The target is an HTH luxR-type domain-containing protein from Bacillota.

Target sequence: MDGGFDRKKKLLEELSARELDVLKLIARGFSNDQIARTLFISPHTVKNHVSNIYRKMGMDDRTQVAITALRLGLVPLEKINGDG

Starting minibinder sequence: MKMSPKELKELRKALREFKRALKRQLKGIGDDATEEDLRNAENLLTFFRRAKKYLLKHEEYDDEILRILDEMIEIQAKIVEEYRERVERKQQ

The predicted pose of the binder on its target:
Amino acid sequence: MDGGFDRKKKLLEELSARELDVLKLIARGFSNDQIARTLFISPHTVKNHVSNIYRKMGMDDRTQVAITALRLGLVPLEKINGDG
Amino acid sequence: MKMSPKELKELRKALREFKRALKRQLKGIGDDATEEDLRNAENLLTFFRRAKKYLLKHEEYDDEILRILDEMIEIQAKIVEEYRERVERKQQ
Repeated sequence: MDGGFDRKKKLLEELSARELDVLKLIARGFSNDQIARTLFISPHTVKNHVSNIYRKMGMDDRTQVAITALRLGLVPLEKINGDG
Repeated sequence: MKMSPKELKELRKALREFKRALKRQLKGIGDDATEEDLRNAENLLTFFRRAKKYLLKHEEYDDEILRILDEMIEIQAKIVEEYRERVERKQQ
């Protein structure tokens, strides 16, 4: 009955390491250009990763994807300046 | 349509961590701010506003989630203003 959290969590496990990196940045509100610069890959490669993420998560709305990642505990934003 | 207690807890946790990072960023803005910093800050403010609209539309929140998100929007608006002021100052 209440398997939605666990089912969605399993979807994150099906992402590749690079797709997970991209998803974390989507959850931070980064654009594809910002993601490309942060990960040192082309914008076209980012677009391919985003498409794969959408397909694997069964979603097509960037805001929905970002919020879902946050709701599932995928918050990779440790502070570079230490632990606030 | 509805969010489980676990999802609400994780979202609150994520938003609190986001807010803490924004407060730290605001305190650290200096004269080395760039036009790219300003553009990225504006994009993030837009993202927070879209997220709030989405959560309200889908009824996927509680009072605390909305309060934290409103505070994040307020802090991010201040970050945008600090970057704008510094970028404009450099152009003088």

Every structure and binding outcome here comes from computation, not from experiment.

## Design 1: A14, L44 and F47

Binder A14, in helix 1, rests on target L70. In helix 2, binder L44 grazes target R28 and G29, and binder F47 lies against target G29 and A66. What follows from A14->I, L44->Q and F47->N together?

Predicted affinity decreases sharply, and no reliable bound arrangement emerges. Losing the aromatic ring or crowding target L70 could be responsible, but the swaps cannot be separated. The starting sequence remains the template, the best design so far, on which each new one is built.

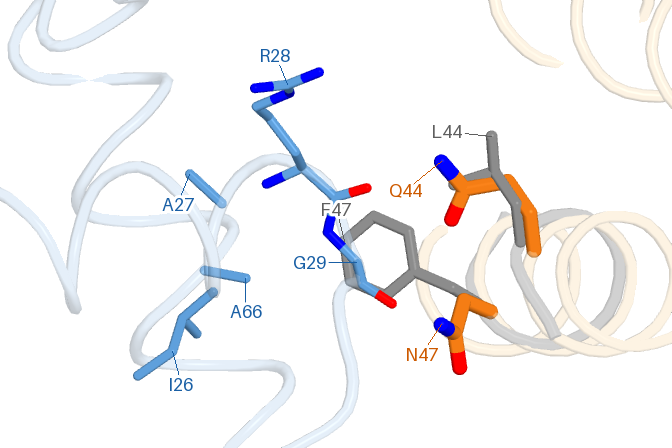
Binder swaps F47->N and L44->Q are overlaid on the template's pose near target R28, G29 and A66, with old side chains gray, new ones orange and target residues blue. These views use one predicted model apiece and draw its polar contacts as dashes; the description keeps to bonds found in a majority of the models.

## Design 2: E7

Binder E7, in helix 1, touches target F5 and R71 and forms salt bridges with target K8 and R71. How does E7->R fare?

This swap alone is predicted to impair binding severely and is dropped. The binder has no dependable placement, probably because arginine brings a positive charge to two basic target residues that glutamate had attracted.

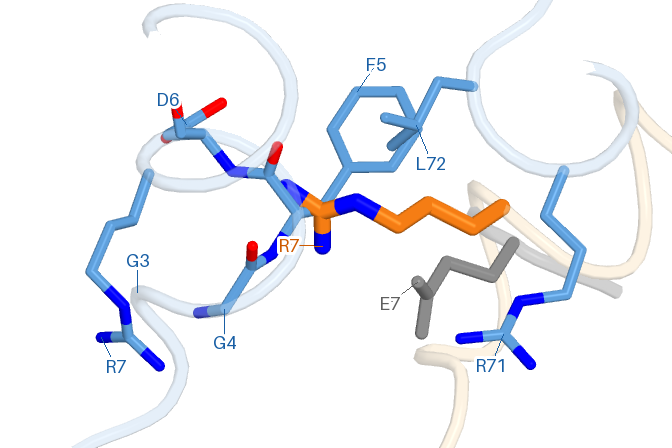
Binder swap E7->R is overlaid on the template's pose near target F5, R7 and R71.

## Design 3: E10

One turn further along helix 1, binder E10 contacts target F5, R71 and G73. What does E10->N do?

The modelled interaction gets stronger, and this design becomes the template. Binder N10 gives up target F5, keeps target R71 and G73, and adds a hydrogen bond to the backbone of that R71. The shorter, neutral amide seems well placed to meet the target's main chain.

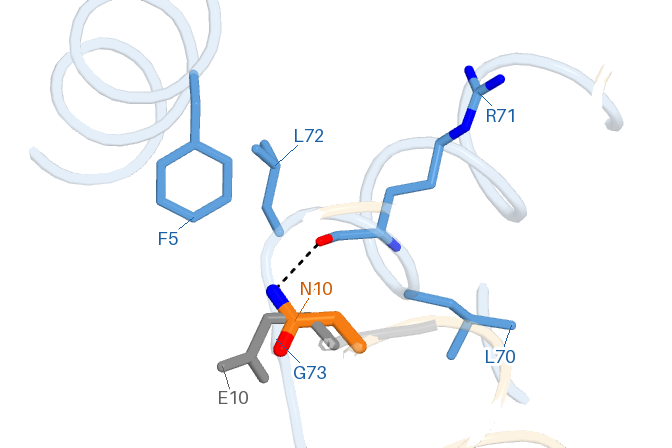
Binder swap E10->N is shown with target F5, R71 and G73.

## Design 4: L44

Binder L44, in helix 2, now sits against G29 in a target loop. Does L44->R make a difference?

Predicted binding is essentially unchanged, so the template keeps leucine. The arginine donates a hydrogen bond to the backbone of target R28 but also approaches that residue's positive charge. The attraction and repulsion may roughly cancel.

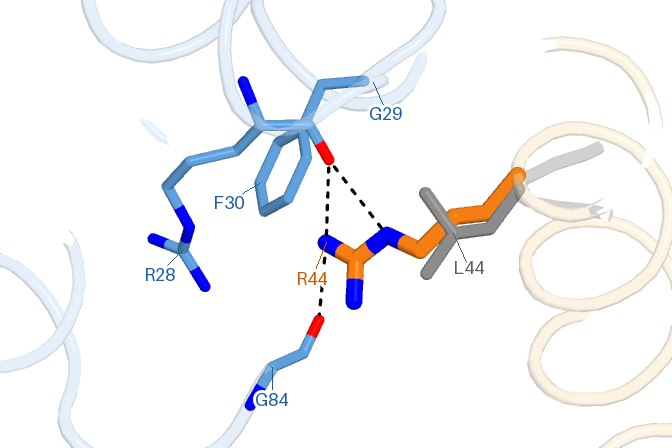
Binder swap L44->R appears beside target R28, G29 and F30.

## Design 5: M3, K6 and Y54

Binder loop residue M3 touches target R71, and binder K6, in helix 1, touches target F5. Binder Y54, in helix 2, lies across target T63, Q64 and I67. What comes of M3->L, K6->E and Y54->T?

The combination is computed to be highly unfavorable and is discarded. No convincing complex forms in the model. Threonine is too short to cover the same stretch of target helix as tyrosine, which makes it a plausible cause, though the other swaps may contribute.

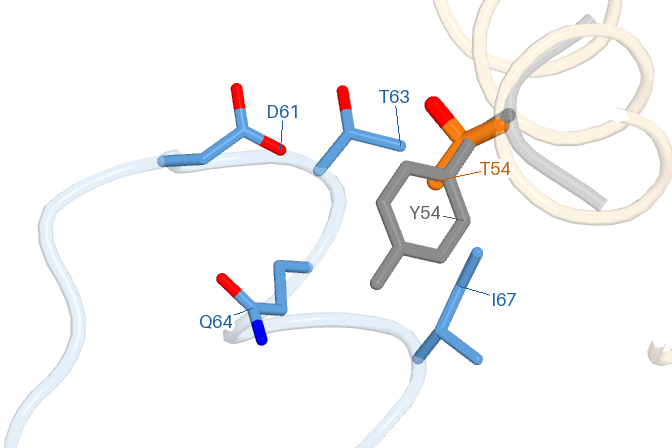
Binder swap Y54->T is overlaid on the template's pose near target T63, Q64 and I67.

## Design 6: F18

The ring of binder F18, in helix 1, leans on target R28. What is the effect of F18->Q?

Predicted affinity holds about level, and the template is unchanged. Glutamine only brushes target R28, so the ring's closer contact apparently contributes little.

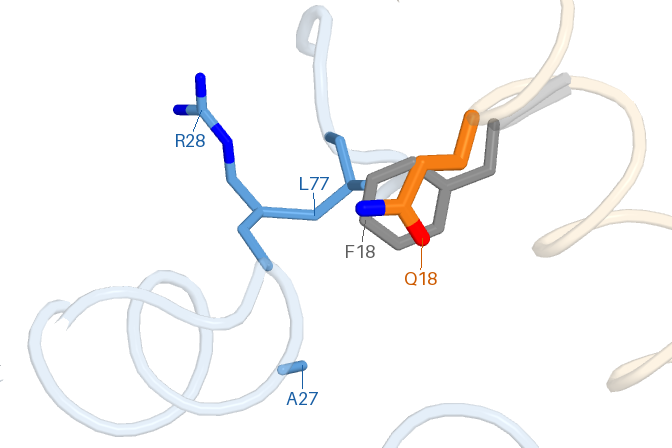
Binder swap F18->Q is shown with target A27, R28 and L77.

## Design 7: N10, R20 and N43

Binder N10 contacts target R71 and G73, with a hydrogen bond to the former's backbone. Binder R20 in helix 1 and N43 in helix 2 have no consistent target partner. How do N10->E, R20->K and N43->T perform?

The modelled interaction gets weaker, and none is kept. Binder E10 still touches target R71 and G73 but lacks the hydrogen bond. Binder K20 finds no partner, while binder T43 skims target G29, S31 and Q34. The missing bond is the likeliest cause, since design 3 isolates the reverse swap.

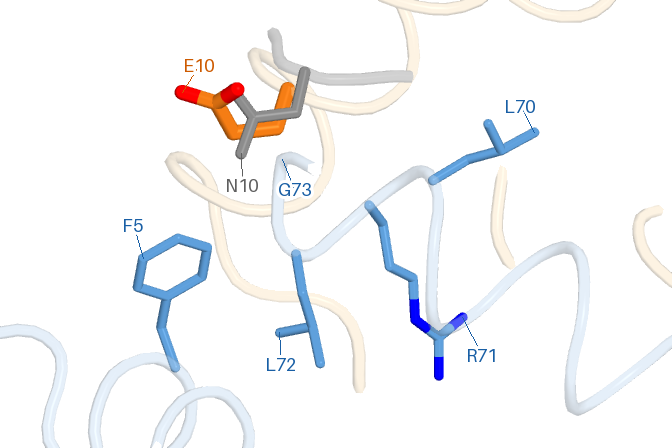
Binder swap N10->E appears with target F5, R71 and G73.

## Design 8: M3, L44 and A51

Binder M3 contacts target R71, binder L44 contacts target G29, and binder A51, in helix 2, just reaches target T63 and I67. Where do M3->K, L44->A and A51->M lead?

Together they are computed to be about neutral, and the template stands. Binder K3 and A44 lose steady contact with the target, while binder M51 settles on target I67 and binder F47 picks up target R28. Either the gains offset the losses, or none of these contacts matters much.

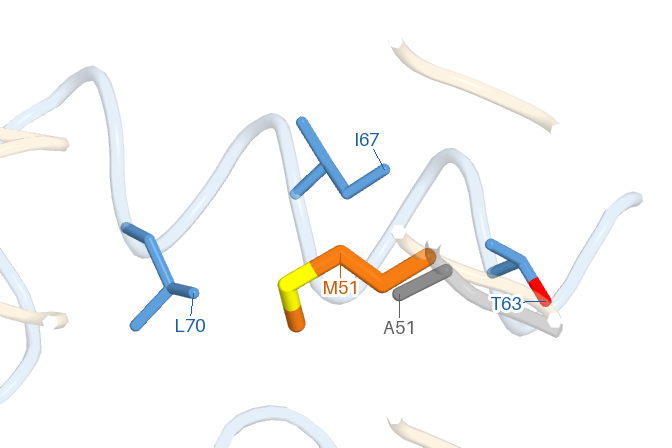
Binder swap A51->M is shown with target T63, I67 and L70.

## Design 9: M3, N40 and L55

Binder M3 meets target R71, while binder N40 and L55, in helix 2, meet target Q34 and I67 respectively. What happens with M3->W, N40->A and L55->A?

A large drop in predicted affinity rules the set out, and the binder's position becomes uncertain. The alanines may strip away useful packing along helix 2, or tryptophan may be too bulky beside target R71.

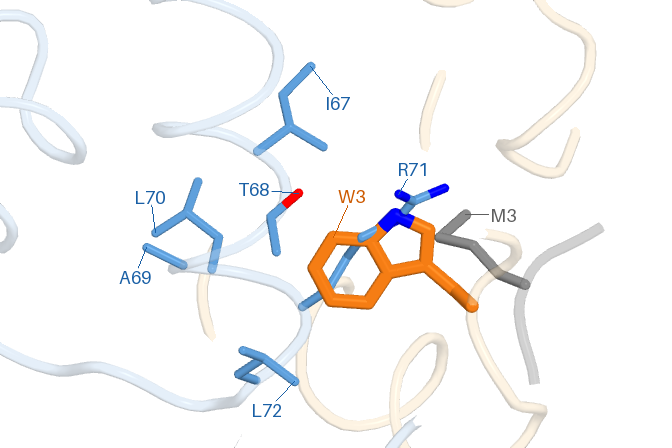
Binder swap M3->W is overlaid on the template's pose near target I67, L70 and R71.

## Design 10: M3

With binder M3 resting on target R71, what does M3->L do by itself?

The modelled interaction stays about as strong, and methionine is retained. Leucine, similarly sized and hydrophobic, makes the same contact with target R71. This suggests that the loss in design 5 comes from binder swap K6->E, Y54->T or both.

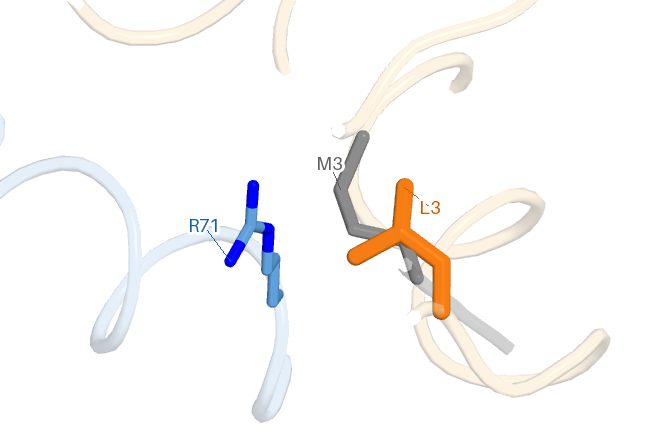
Binder swap M3->L appears next to target R71.

## Design 11: E7, L44 and Y54

In the template, binder E7 touches target F5 and R71 and forms a salt bridge with target K8. Binder L44 touches target G29, and binder Y54 covers target T63, Q64 and I67. What results from E7->W, L44->Q and Y54->T?

These swaps are predicted to impair binding greatly and are set aside. The model yields no trustworthy complex. Since binder position 44 tolerates arginine and alanine, suspicion falls on the lost charge at 7 and the lost ring at 54.

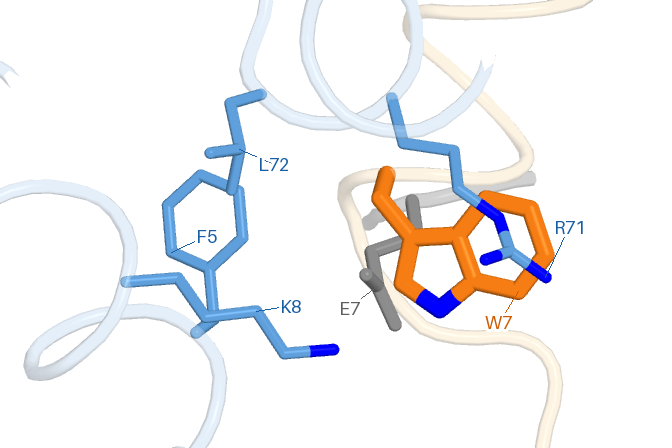
Binder swap E7->W is overlaid on the template's pose near target F5, K8 and R71.

## Design 12: A14, R24 and Y54

Binder A14 sits against target L70, binder R24 in helix 1 has no regular target contact, and binder Y54 spans target T63, Q64 and I67. How does the complex respond to A14->I, R24->F and Y54->E?

The modelled interaction gets much weaker, so the template stays. No placement is reliable enough to read contacts from. Glutamate would poorly suit hydrophobic target I67, and isoleucine may not fit beside target L70, but neither effect is isolated.

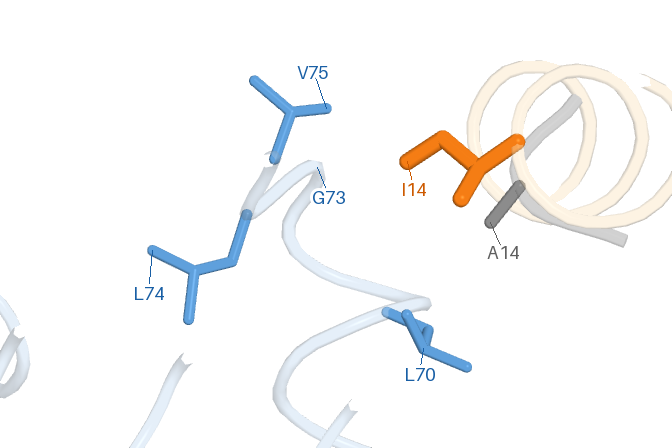
Binder swap A14->I is overlaid on the template's pose near target L70, G73 and V75.

## Design 13: K6, F18 and F47

Binder K6 contacts target F5, binder F18 contacts target R28, and binder F47 contacts target G29 and A66. What do K6->M, F18->W and F47->L bring?

Predicted affinity decreases steeply, and the swaps are dropped. Binder M6 still touches target F5, and binder W18 spreads over target A27, R28 and L70. Binder L47, however, only grazes target I26, G29 and T63. Leucine may be a poor substitute for the flat ring, or the larger tryptophan may disturb the fit.

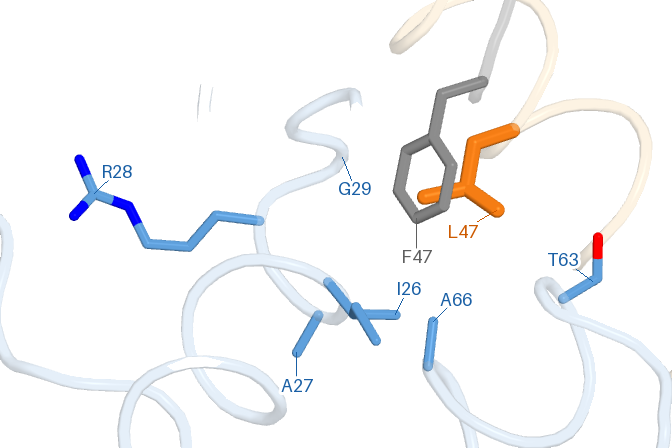
Binder swap F47->L is shown with target I26, G29, T63 and A66.

## Design 14: N10, E36 and F47

Binder N10 hydrogen-bonds to the backbone of target R71 and touches target G73. Binder E36, in helix 2, forms a salt bridge with target R37, and binder F47 lies on target G29 and A66. What about N10->F, E36->M and F47->L?

This set is computed to be strongly unfavorable and is not adopted. Binder F10 touches only target F5, binder M36 touches target Q34 and R37, and binder L47 touches target A27, T63 and A66.

Elsewhere, binder F18 trades target R28 for L77 and binder A51 gains target I67, while binder E7 and Y54 lose their packing against target R71 and T63 respectively. The lost hydrogen bond, salt bridge and ring may together shift how the binder sits.

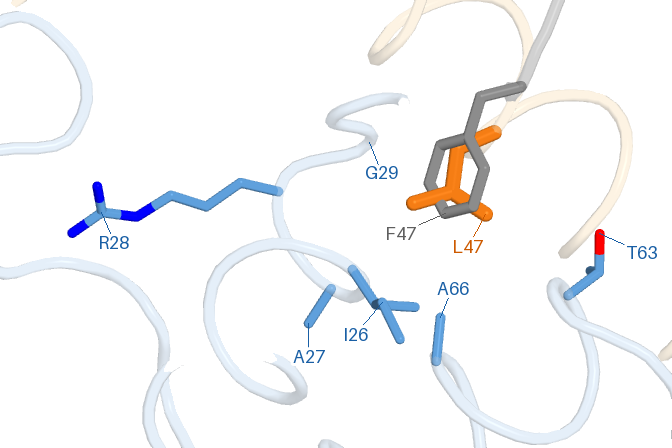
Binder swap F47->L appears with target A27, G29, T63 and A66.

## Design 15: K9, N40 and R50

Binder K9, in helix 1, has no lasting target contact. In helix 2, binder N40 rests on target Q34 and binder R50 brushes target T63. How do K9->E, N40->D and R50->K fare?

The trio is predicted to improve binding, and all three swaps enter the template. Binder D40 keeps target Q34 and adds a salt bridge to target R37. Binder E9 has no partner, and binder K50 still just reaches target T63. The new charge pair is the most plausible explanation, although N40->D is not tested alone.

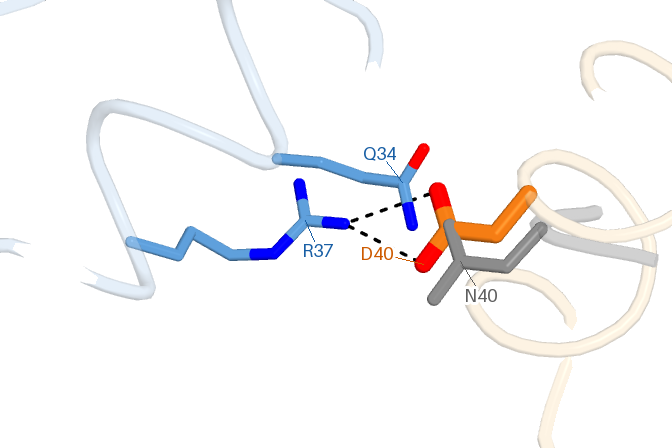
Binder swap N40->D is shown with target Q34 and R37.

## Design 16: N10, F18 and E36

Binder N10 touches target R71 and G73 and makes its backbone hydrogen bond. Binder F18 leans on target R28, and binder E36 lies against target R37 in a salt bridge. What follows from N10->L, F18->E and E36->W?

Predicted affinity decreases, leaving the template in place. Binder L10 touches target F5, R71, L72 and G73 without the hydrogen bond. Binder E18 gains a salt bridge to target R28, while binder W36 touches target R37 without one. The new contacts apparently fail to repay the polar interactions lost.

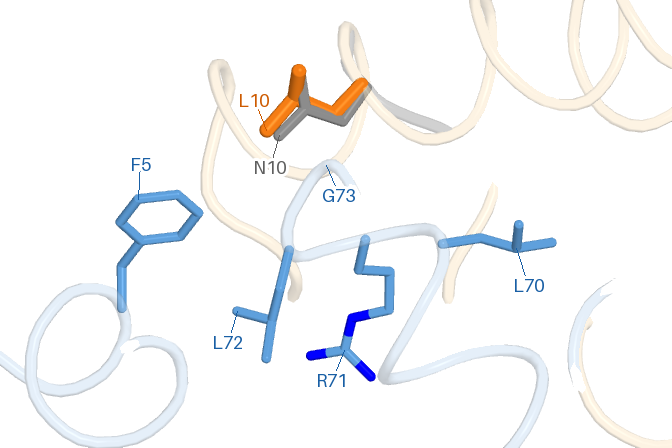
Binder swap N10->L appears with target F5, R71, L72 and G73.

## What the predictions favor

Design 15 is the best overall, with stronger predicted binding than the start. It carries binder swaps K9->E, E10->N, N40->D and R50->K.

Final sequence: MKMSPKELENLRKALREFKRALKRQLKGIGDDATEEDLRDAENLLTFFRKAKKYLLKHEEYDDEILRILDEMIEIQAKIVEEYRERVERKQQ

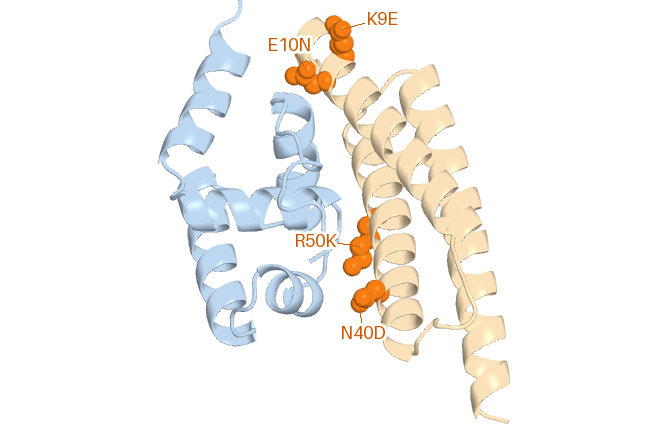
The final complex shows the target in pale blue and the binder in pale orange, with side chains that differ from the start as orange spheres.

On binder helix 1, the predictions favor glutamate at 7, facing basic target K8 and R71, and asparagine at 10, bonding to the backbone of target R71. Single swaps support both. Binder L11 and the small A14 rest on target L70, and binder loop residue E60 also pairs with target R71, though L11 and E60 are never varied.

On binder helix 2, they favor acidic side chains at 36 and 40 for target R37, phenylalanine at 47 over target G29 and A66, and tyrosine at 54 with leucine at 55 against target I67. These preferences are less certain because they come from combined swaps. Binder positions 3, 18 and 44 accept some substitutions with little predicted change.

The predictions argue most directly against a positive charge at binder position 7. They also suggest avoiding swaps that remove the amide at 10, the acid at 36 or the rings at 47 and 54, or that add bulk at 14.